# Fitting a minibinder to an ABC transporter domain-containing protein

The site on this bacterial ABC transporter domain-containing protein poses a problem of mixed chemistry. Aromatic rings, leucines and small alanines lie among lysines, arginines and acidic residues. A binder has to cover the oily surface without stranding charged or polar groups away from water. Here the candidate is a 65-residue minibinder with three helices.

Target sequence: MSEILKLKSVSRHFSGLKALSDVSLSIAKGEVLGLIGPNGAGKTTLVNVVTGVTPASSGTVTFAGQDITRVKTYQSARLGLSRTFQIVQPFAELSALDNVAAAALFSQPNESLKSARESARERLAFVGLEAQSDQPAATLTLAMRKRLELAKALAMRPKLLFLDEVNAGLNSAEVERATRLIHELAASGITIVMIEHLMKVVLNVCTRIVVLHNGRLIADGLPRDVIKNPAVVEAYLGQQYAQRAGAHG

Starting binder sequence: MSETVKQIVARAFFAVFDIDIDVPEEEAKEAVDDIFDDNPDLQGENAEEDKAEILRRILEKLEAR

Here is the predicted structure of the unmutated complex.
């Protein structure tokens, strides 16, 4: 059995807005799936529905053989479904080590704080932040904070990990480092869904991409085929036209 | 429980809930209870008082954003 996540006819609406319309998608264990589409296409809503932040209006979500359609966010995380965050550091005085240890402590039953800190040091070493372990998180640069967020997400020991624009704001060398880490995570058997706007990254790491537009899946396939799909091209041209005409406010 | 450990447990809650996510108080309490239930070394004679203080810190962080 290779399926880890299945959406079956998932819809989500907010009053009169259909944020997702009849979305069906299966993700195989160990895949690196690119989730792309124009801004406002429903990508964040899909992640929020799957992770339990926002319930589906209809349809079902199955994760690791379990129906999680109405499972709440913290419960889905403990089942192994995690995501990175755009973190403001509300506990800025805690060390990088203790920020990561907190995530390990949450996700693992019967884990001592000592064991959580040992795991955290390993995760920090993985992302290249071991030397910063004892520094307050507030002292880290942007590139370091993004690596810290990845270490925190990994400390939760995910089976499926949503990466939300982890390359945003990074220079070319930092993007290449992040890409190598994604390859290593995939090789370790973690299933990855990546929201990404940099096509060179998508084409490098993803073996399959799906495209959302106006809340619907409009393409699903090999990256080289999907980027040529006329419906995909039209969806992105529509975004460009709206931005140039000033209709995008 | 030490001040640092209380901060770590409150931070553990925000490992799952981004600061931008609205969380009902009942769900936050359930999450804190589960952290304590799953981590016996956090238990002590003051566990109920420690849970209440950690929950208060979590709710303050959620309101301050």
């Amino acid at each position: 059995m290779s399926e880890i996540l299945k959406l079956k006819s998932v819809s989500r609406h907010f009053s009169g807005l259909k944020a997702l319309s009849d979305v069906s998608l299966s993700i195989a264990k160990g895949e690196v799936l690119g989730l792309i589409g124009p801004n406002g296409a429903g990508k964040t809503t899909l992640v929020n529905v799957v992770t339990g932040v926002t319930p589906a209006s209809s349809g079902t979500v199955t994760f690791a053989g379990q129906d999680i359609t109405r499972v709440k966010t913290y419960q889905s995380a403990r089942l192994g479904l995690s995501r990175t965050f755009q973190i403001v550091q509300p506990f800025a005085e805690l060390s990088a080590l203790d920020n990561v240890a907190a995530a390990a402590l949450f996700s693992q039953p019967n884990e001592s704080l000592k064991s959580a800190r040992e795991s955290a040091r390993e995760r920090l070493a993985f992302v290249g932040l071991e030397a910063q372990s004892d520094q307050p998180a507030a002292t880290l640069t942007l590139a370091m904070r993004k690596r810290l967020e990845l270490a925190k997400a990994l400390a939760m020991r995910p089976k499926l990990l949503f990466l939300d624009e982890v390359n945003a704001g990074l220079n070319s060398a930092e993007v290449e480092r992040a890409t190598r880490l994604i390859h290593e995570l995939a090789a370790s058997g973690i299933t990855i869904v990546m929201i990404e706007h940099l096509m060179k990254v998508v084409l490098n790491v993803c073996t399959r991409i799906v495209v959302l537009h106006n809340g619907r899946l409009i393409a699903d396939g090999l990256p080289r085929d999907v980027i040529k799909n006329p419906a995909v091209v039209e969806a992105y041209l529509g975004q460009q036209y709206a931005q140039r005409a000033g209709a995008h406010g | 429980m030490s001040e640092t450990v209380k901060q770590i447990v409150a931070r553990a809650f925000f490992a799952v809930f981004d600061i931008d996510i609205d969380v009902p108080e009942e769900e936050a309490k359930e999450a804190v209870d589960d952290i304590f239930d799953d981590n016996p070394d956090l238990q002590g004679e003051n566990a109920e008082e420690d849970k209440a203080e950690i929950l208060r810190r979590i709710l303050e962080k959620l309101e301050a954003r």

All structures and binding effects described here are computed predictions, not measurements. Each mutant is built on and compared with the baseline, the best design so far, which at first is the starting binder.

## Methionine in place of Glu27

The binder with methionine in place of Glu27 is predicted to bind less avidly than the baseline. Glu27, in helix 2, rests against the target's Lys72, whereas the mutant cannot be placed reliably on the target. Methionine offers similar length without charge, so losing an attraction to the lysine is a plausible cause. Glu27 stays.

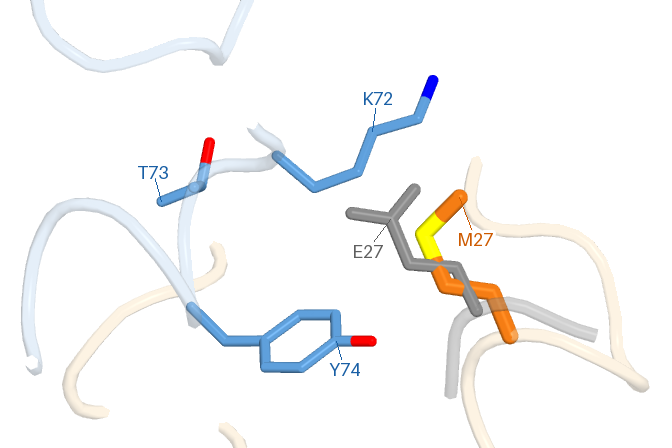
Methionine (orange) in place of the binder's Glu27 (gray), with target residues Lys72, Thr73 and Tyr74 in blue. Dashes in these pictures mark polar contacts in a single prediction; the text goes by what most predictions agree on, which may be fewer bonds.

## Glutamine in place of Ala12

With glutamine in place of Ala12, the binder is expected to bind far less tightly. Ala12, in helix 1, meets the target's Ala102, and the mutant has no dependable binding arrangement. Two facing alanines let helices approach closely, which probably leaves no room for a longer, polar side chain. The baseline keeps its alanine.

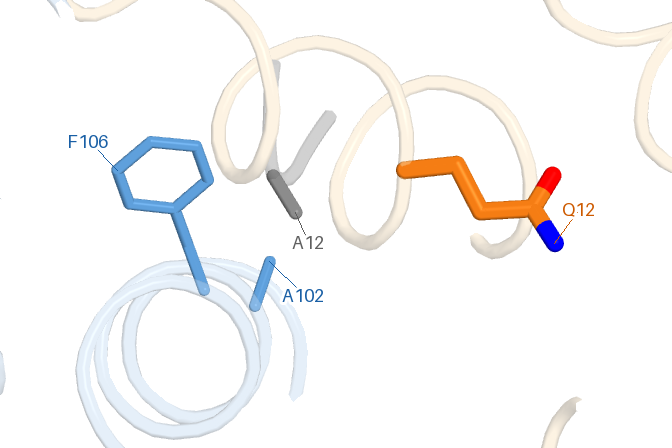
Glutamine in place of Ala12, overlaid on the baseline's pose beside target residues Ala102 and Phe106.

## Tyrosine in place of Ala15, isoleucine in place of Phe17, proline in place of Ile35

With tyrosine, isoleucine and proline installed at positions 15, 17 and 35, the prediction is a much inferior binder. In the baseline, Ala15 touches the target's Ala103, Phe17 lies against its Thr73 and Tyr74, and Ile35 meets its Phe106. No convincing complex emerges for the mutant.

Each mutation could do harm: tyrosine may crowd a small space, isoleucine removes a flat ring, and proline, which lacks a backbone NH, may disrupt helix 2. Their effects cannot be separated, and none is kept.

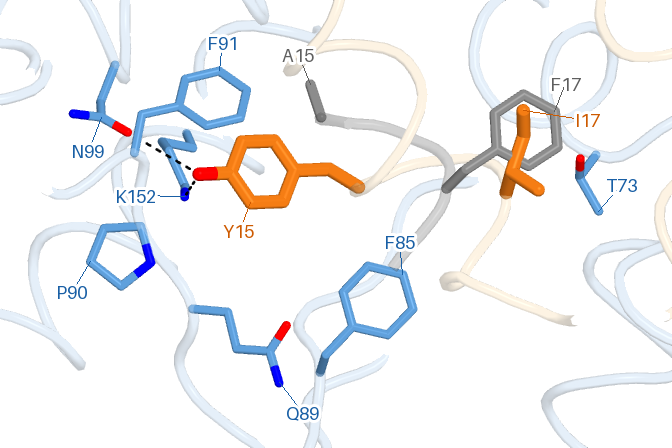
Tyrosine in place of Ala15 and isoleucine in place of Phe17, with target residues including Thr73, Phe85, Phe91 and Lys152.

## Arginine in place of Val5

The modelled interface with arginine in place of Val5 is likely far worse than the baseline's. Val5, in helix 1, only grazes the target's Leu113, yet the mutant's position on the target becomes uncertain. So slight a contact does not explain the result, although a long, positive side chain might be unwelcome near the target's Arg117. Valine remains.

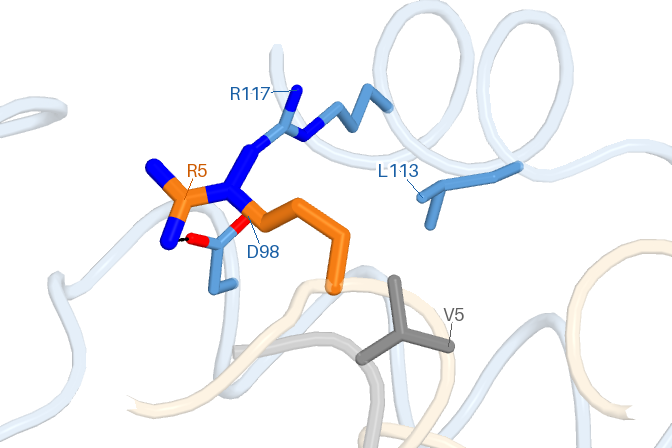
Arginine in place of Val5, with target residues Asp98, Leu113 and Arg117.

## Aspartate in place of Val16

Computed affinity falls steeply with aspartate in place of Val16. This helix 1 valine nestles among the target's Thr73, Tyr74, Ala77, Phe106 and Met156, and the mutant finds no reliable fit. A carboxylate is costly to strip of water, and these largely nonpolar surroundings probably offer little in return. The mutation is dropped.

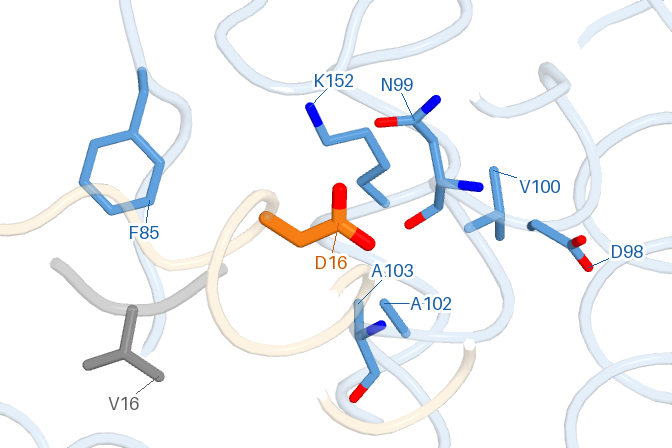
Aspartate in place of Val16, overlaid on the baseline's pose, with target residues including Phe85, Ala102, Ala103 and Lys152.

## Leucine in place of Asp18

The binder with leucine in place of Asp18 is predicted to bind less avidly than the baseline. Asp18 sits in the loop after helix 1, against the target's Phe85. Leucine might seem a natural partner for that ring, but the mutant yields no trustworthy arrangement. Its branched, oily bulk may suit this loop poorly, though the contacts do not settle the matter. The baseline is unchanged.

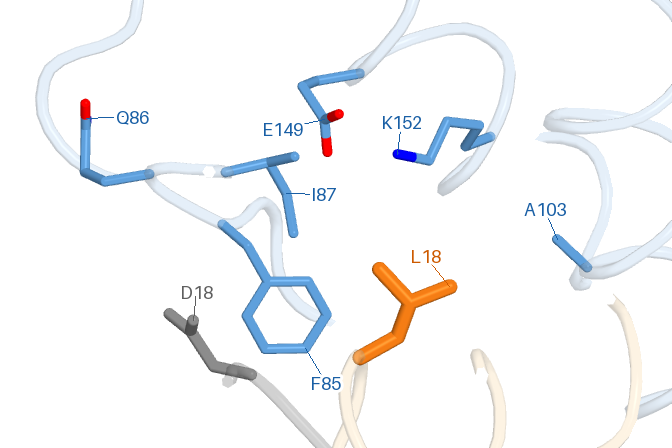
Leucine in place of Asp18, overlaid on the baseline's pose, with target residues including Phe85, Ile87 and Lys152.

## Tyrosine in place of Phe17

With tyrosine in place of Phe17, the binder is expected to bind far more tightly. The ring, at the end of helix 1, still lies against the target's Thr73 and Tyr74, and the residue now also forms a hydrogen bond to the backbone of Tyr74. Tyrosine differs from phenylalanine by one hydroxyl, so it probably adds a directional anchor while preserving the packing.

Elsewhere, the binder's Ala15 gains contact with the target's Lys152, and its Asp34 forms a salt bridge with the target's Arg78, while its Val16 loses touch with the target's Tyr74. This mutant becomes the baseline.

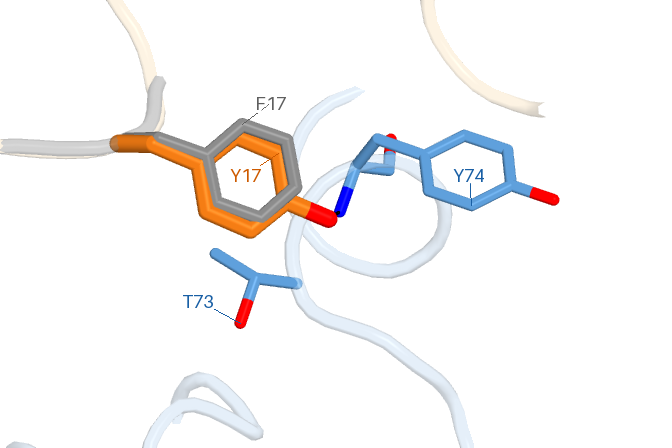
Tyrosine in place of Phe17, with target residues Thr73 and Tyr74.

## Methionine in place of Thr4

With methionine in place of Thr4, the design is modelled as an inferior binder. Thr4, early in helix 1, brushes the target's Asp98 and Arg117, and methionine just as lightly brushes its Leu94 and Asp98. The binder's Gln7 gains contact with the target's Phe91, but its Ala15 loses both packing and a backbone hydrogen bond to the target's Lys152. The longer side chain seems to add little of its own, and the cause of the decline is unclear. Thr4 stays.

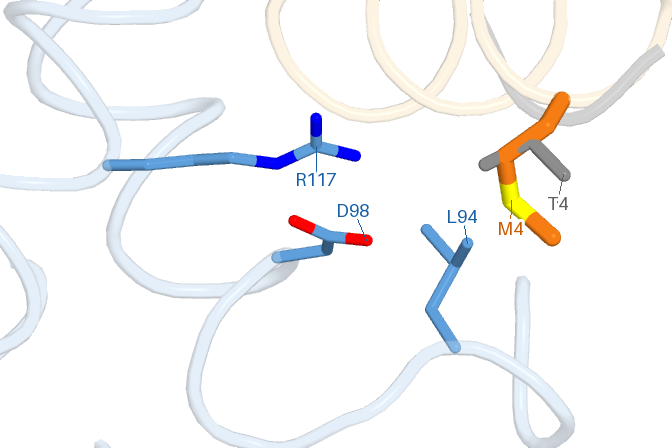
Methionine in place of Thr4, with target residues Leu94, Asp98 and Arg117.

## Valine in place of Ile8, serine in place of Glu30

The predicted interface with valine in place of Ile8 and serine in place of Glu30 is likely much worse than the baseline's. Ile8, in helix 1, reaches the target's Asp98, Ala102 and Leu113; valine, one carbon smaller, misses the leucine. Glu30, in helix 2, makes a salt bridge with the target's Lys72 and both touches and hydrogen-bonds to its Tyr74; serine hardly reaches that ring. The binder's Ala15 also loses its hold on the target's Lys152.

Both mutations shorten a side chain, so lost reach is a reasonable explanation, but either could dominate. Neither is carried forward.

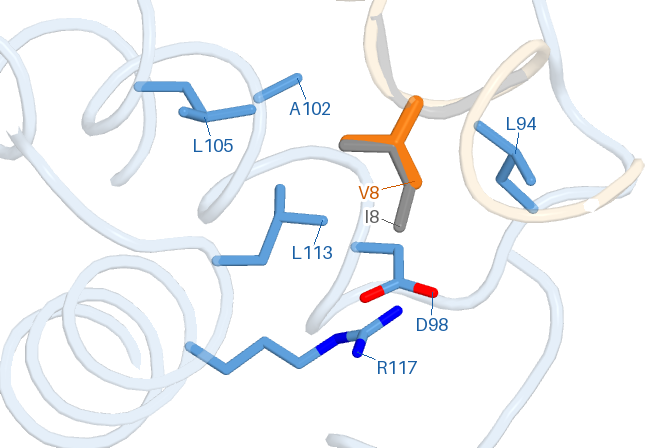
Valine in place of Ile8, with target residues including Asp98, Ala102 and Leu113.

## Glutamate in place of Asp38, tyrosine in place of Asp41

Computed affinity declines sharply with glutamate in place of Asp38 and tyrosine in place of Asp41. Asp38, at the end of helix 2, forms a salt bridge with the target's Arg78, touches its Pro109 and shares a backbone-to-backbone hydrogen bond with its Asn110. Asp41, in the following loop, skims the target's Ser112 and Leu113.

The mutant cannot be positioned with confidence. Both replacements are larger and either might crowd this edge of the site. Both are discarded.

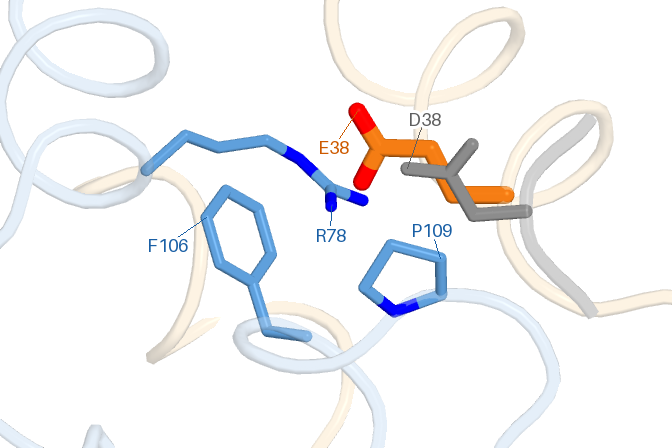
Glutamate in place of Asp38, overlaid on the baseline's pose, with target residues Arg78, Phe106 and Pro109.

## Methionine in place of Ala10, asparagine in place of Asp38

The binder with methionine in place of Ala10 and asparagine in place of Asp38 is predicted to bind more avidly than the baseline. Position 10, in helix 1, touches the target's Phe91 before and after, but flexible methionine may cover the ring more fully. Asn38 keeps contact with the target's Arg78 and the backbone bond to its Asn110, while giving up the salt bridge and the contact with its Pro109.

The binder's Ile8 also gains contact with the target's Leu94, and its Asp41 hydrogen-bonds to the target backbone at Leu113. Neither mutation can take sole credit, but a negative charge at position 38 appears dispensable. Both enter the baseline.

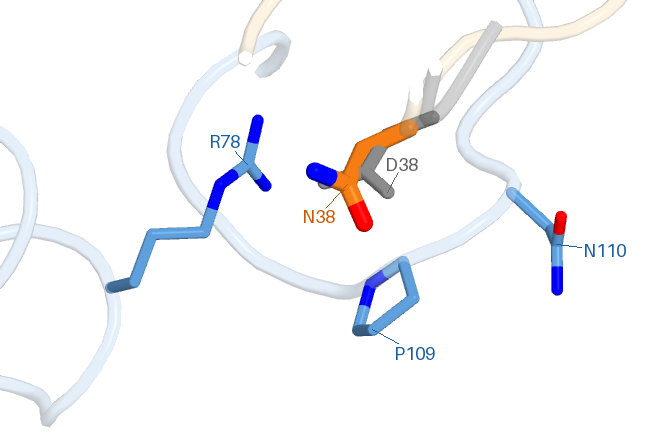
Asparagine in place of Asp38, with target residues Arg78, Pro109 and Asn110.

## Serine in place of Asp34

With serine in place of Asp34, the binder is expected to bind less tightly. Both residues lean from helix 2 onto the target's Tyr74, but serine trades the salt bridge with the target's Arg78 for hydrogen bonds. The binder's Asn38 also gains a hydrogen bond to the target backbone at Phe106. With position 38 already neutral, the mutation removes the arginine's remaining salt bridge to the binder, and neutral bonds apparently do not compensate. Asp34 is retained.

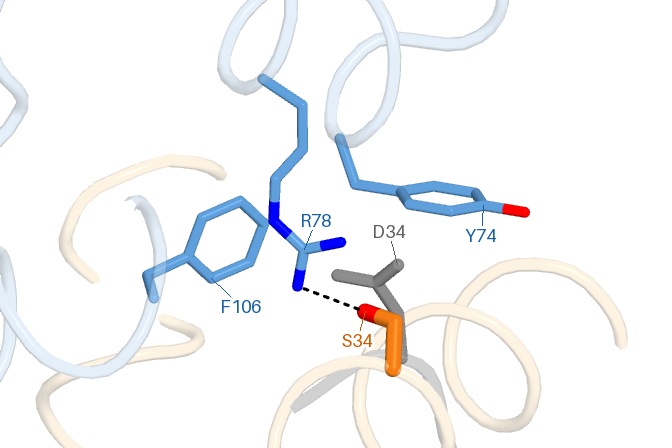
Serine in place of Asp34, with target residues Tyr74, Arg78 and Phe106.

## Glycine in place of Arg11 and Asp18, histidine in place of Asn38

With glycines installed at positions 11 and 18 and histidine at 38, the prediction is a superior binder. Arg11, in helix 1, contacts the target's Phe91, Leu94 and Ala102 and hydrogen-bonds to its Asn99; glycine only grazes that phenylalanine and alanine. Gly18 scarcely reaches the target's Phe85, and His38 stays against the target's Arg78 without the backbone bond to its Asn110. The binder's Ile19 gains contact with the target's Gln89, while its Ala15 parts from the target's Lys152.

Most of these changes are losses, so the contacts do not readily explain the gain. One possibility is relief of repulsion, since in the starting design the binder's Arg11 lies near the target's positive Lys152. No mutant isolates that effect, and all three mutations pass into the baseline.

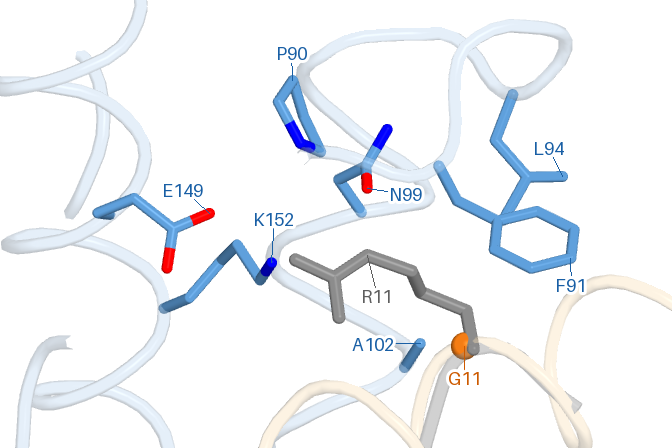
Glycine in place of Arg11, with target residues including Phe91, Asn99, Ala102 and Lys152.

## Alanine in place of Gln7

The modelled interface with alanine in place of Gln7 is likely about equal to the baseline's. Either residue, on helix 1, meets the target's Phe91 and Leu94, which suggests that the atoms nearest the backbone do the useful work. A new hydrogen bond from the binder's Glu27 to the target backbone at Thr73 brings no evident advantage. Gln7 stays.

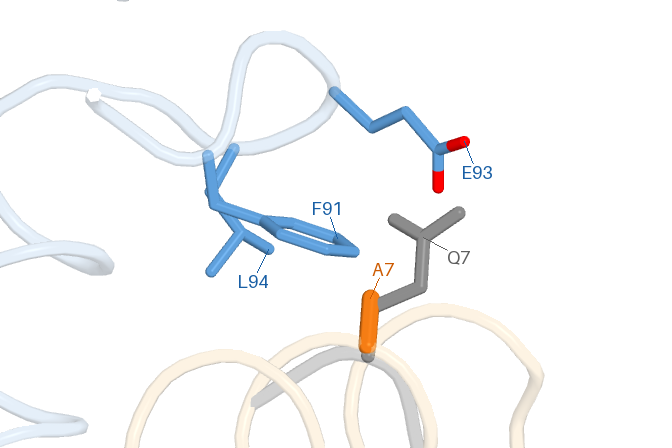
Alanine in place of Gln7, with target residues Phe91, Glu93 and Leu94.

## Isoleucine in place of Asn39

Computed affinity with isoleucine in place of Asn39 is roughly on par with the baseline. This loop asparagine touches the target's Leu105 and hydrogen-bonds to its backbone. Isoleucine keeps only the packing, and its oilier surface may offset the lost bond. The baseline keeps Asn39.

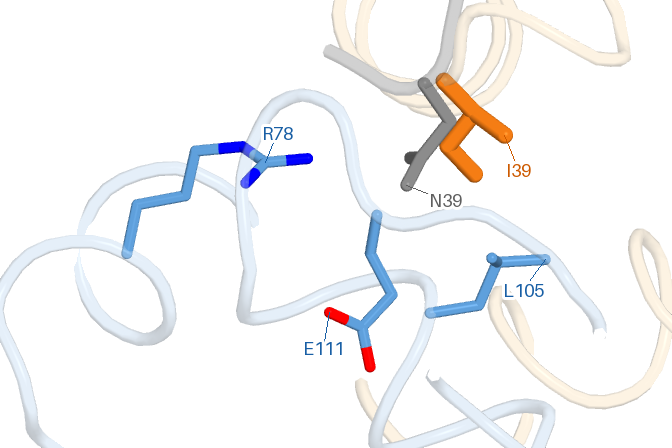
Isoleucine in place of Asn39, with target residues Arg78, Leu105 and Glu111.

## Glutamine in place of Phe13, methionine in place of Asp34

The binder with glutamine in place of Phe13 and methionine in place of Asp34 is predicted to bind far less avidly than the baseline. Position 13, in helix 1, has only a glancing contact with the target's Phe106 either way. Met34 spreads over the target's Tyr74, Arg78 and Phe106 but cannot form a salt bridge, and the binder's Tyr17 loses its packing against the target's Tyr74.

The lost charge echoes the serine mutant at position 34, though removing the Phe13 ring might also loosen the binder's own fold. Neither mutation is adopted.

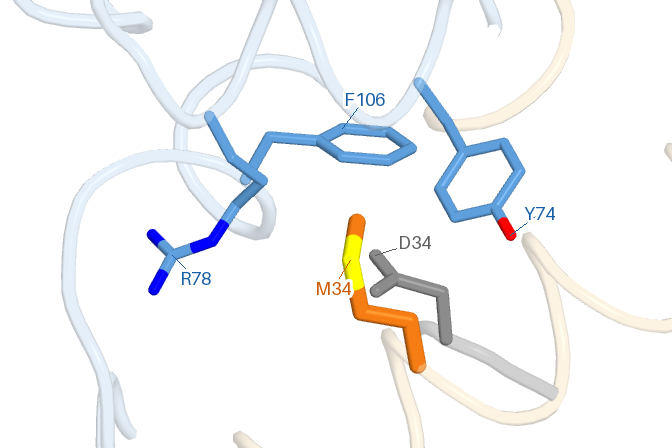
Methionine in place of Asp34, with target residues Tyr74, Arg78 and Phe106.

## What the target wants from a binder

The best design overall carries Met10, Gly11, Tyr17, Gly18 and His38. Its complex is modelled with confidence, and it is predicted to bind far better than the start.

Final binder sequence: MSETVKQIVMGAFFAVYGIDIDVPEEEAKEAVDDIFDHNPDLQGENAEEDKAEILRRILEKLEAR

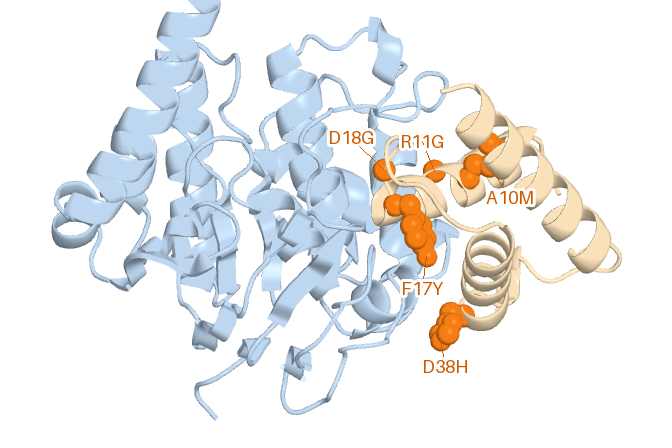
The whole final complex, with the target pale blue, the binder pale orange and side chains that differ from the start as orange spheres.

The predictions favor a largely nonpolar face on binder helix 1. Ile8 and Val16 fill oily patches, Met10 and Phe14 meet the target's Phe91, and the small Ala12 and Ala15 face target alanines. The clearest single gain is tyrosine at position 17, which combines ring packing with a hydrogen bond to the target backbone.

On binder helix 2, they favor acids at positions 27, 30 and 34, facing the target's Lys72, Tyr74 and Arg78, although Glu30 is only tested in a pair. Binder positions 7 and 39 tolerate the nonpolar replacements tried, and the combined mutants suggest that positions 11, 18 and 38 need no charge.

The predictions disfavor polar bulk at binder position 12, a buried charge at 16, arginine at 5, methionine at 4, leucine at 18, and neutral replacements for the acids at 27 and 34.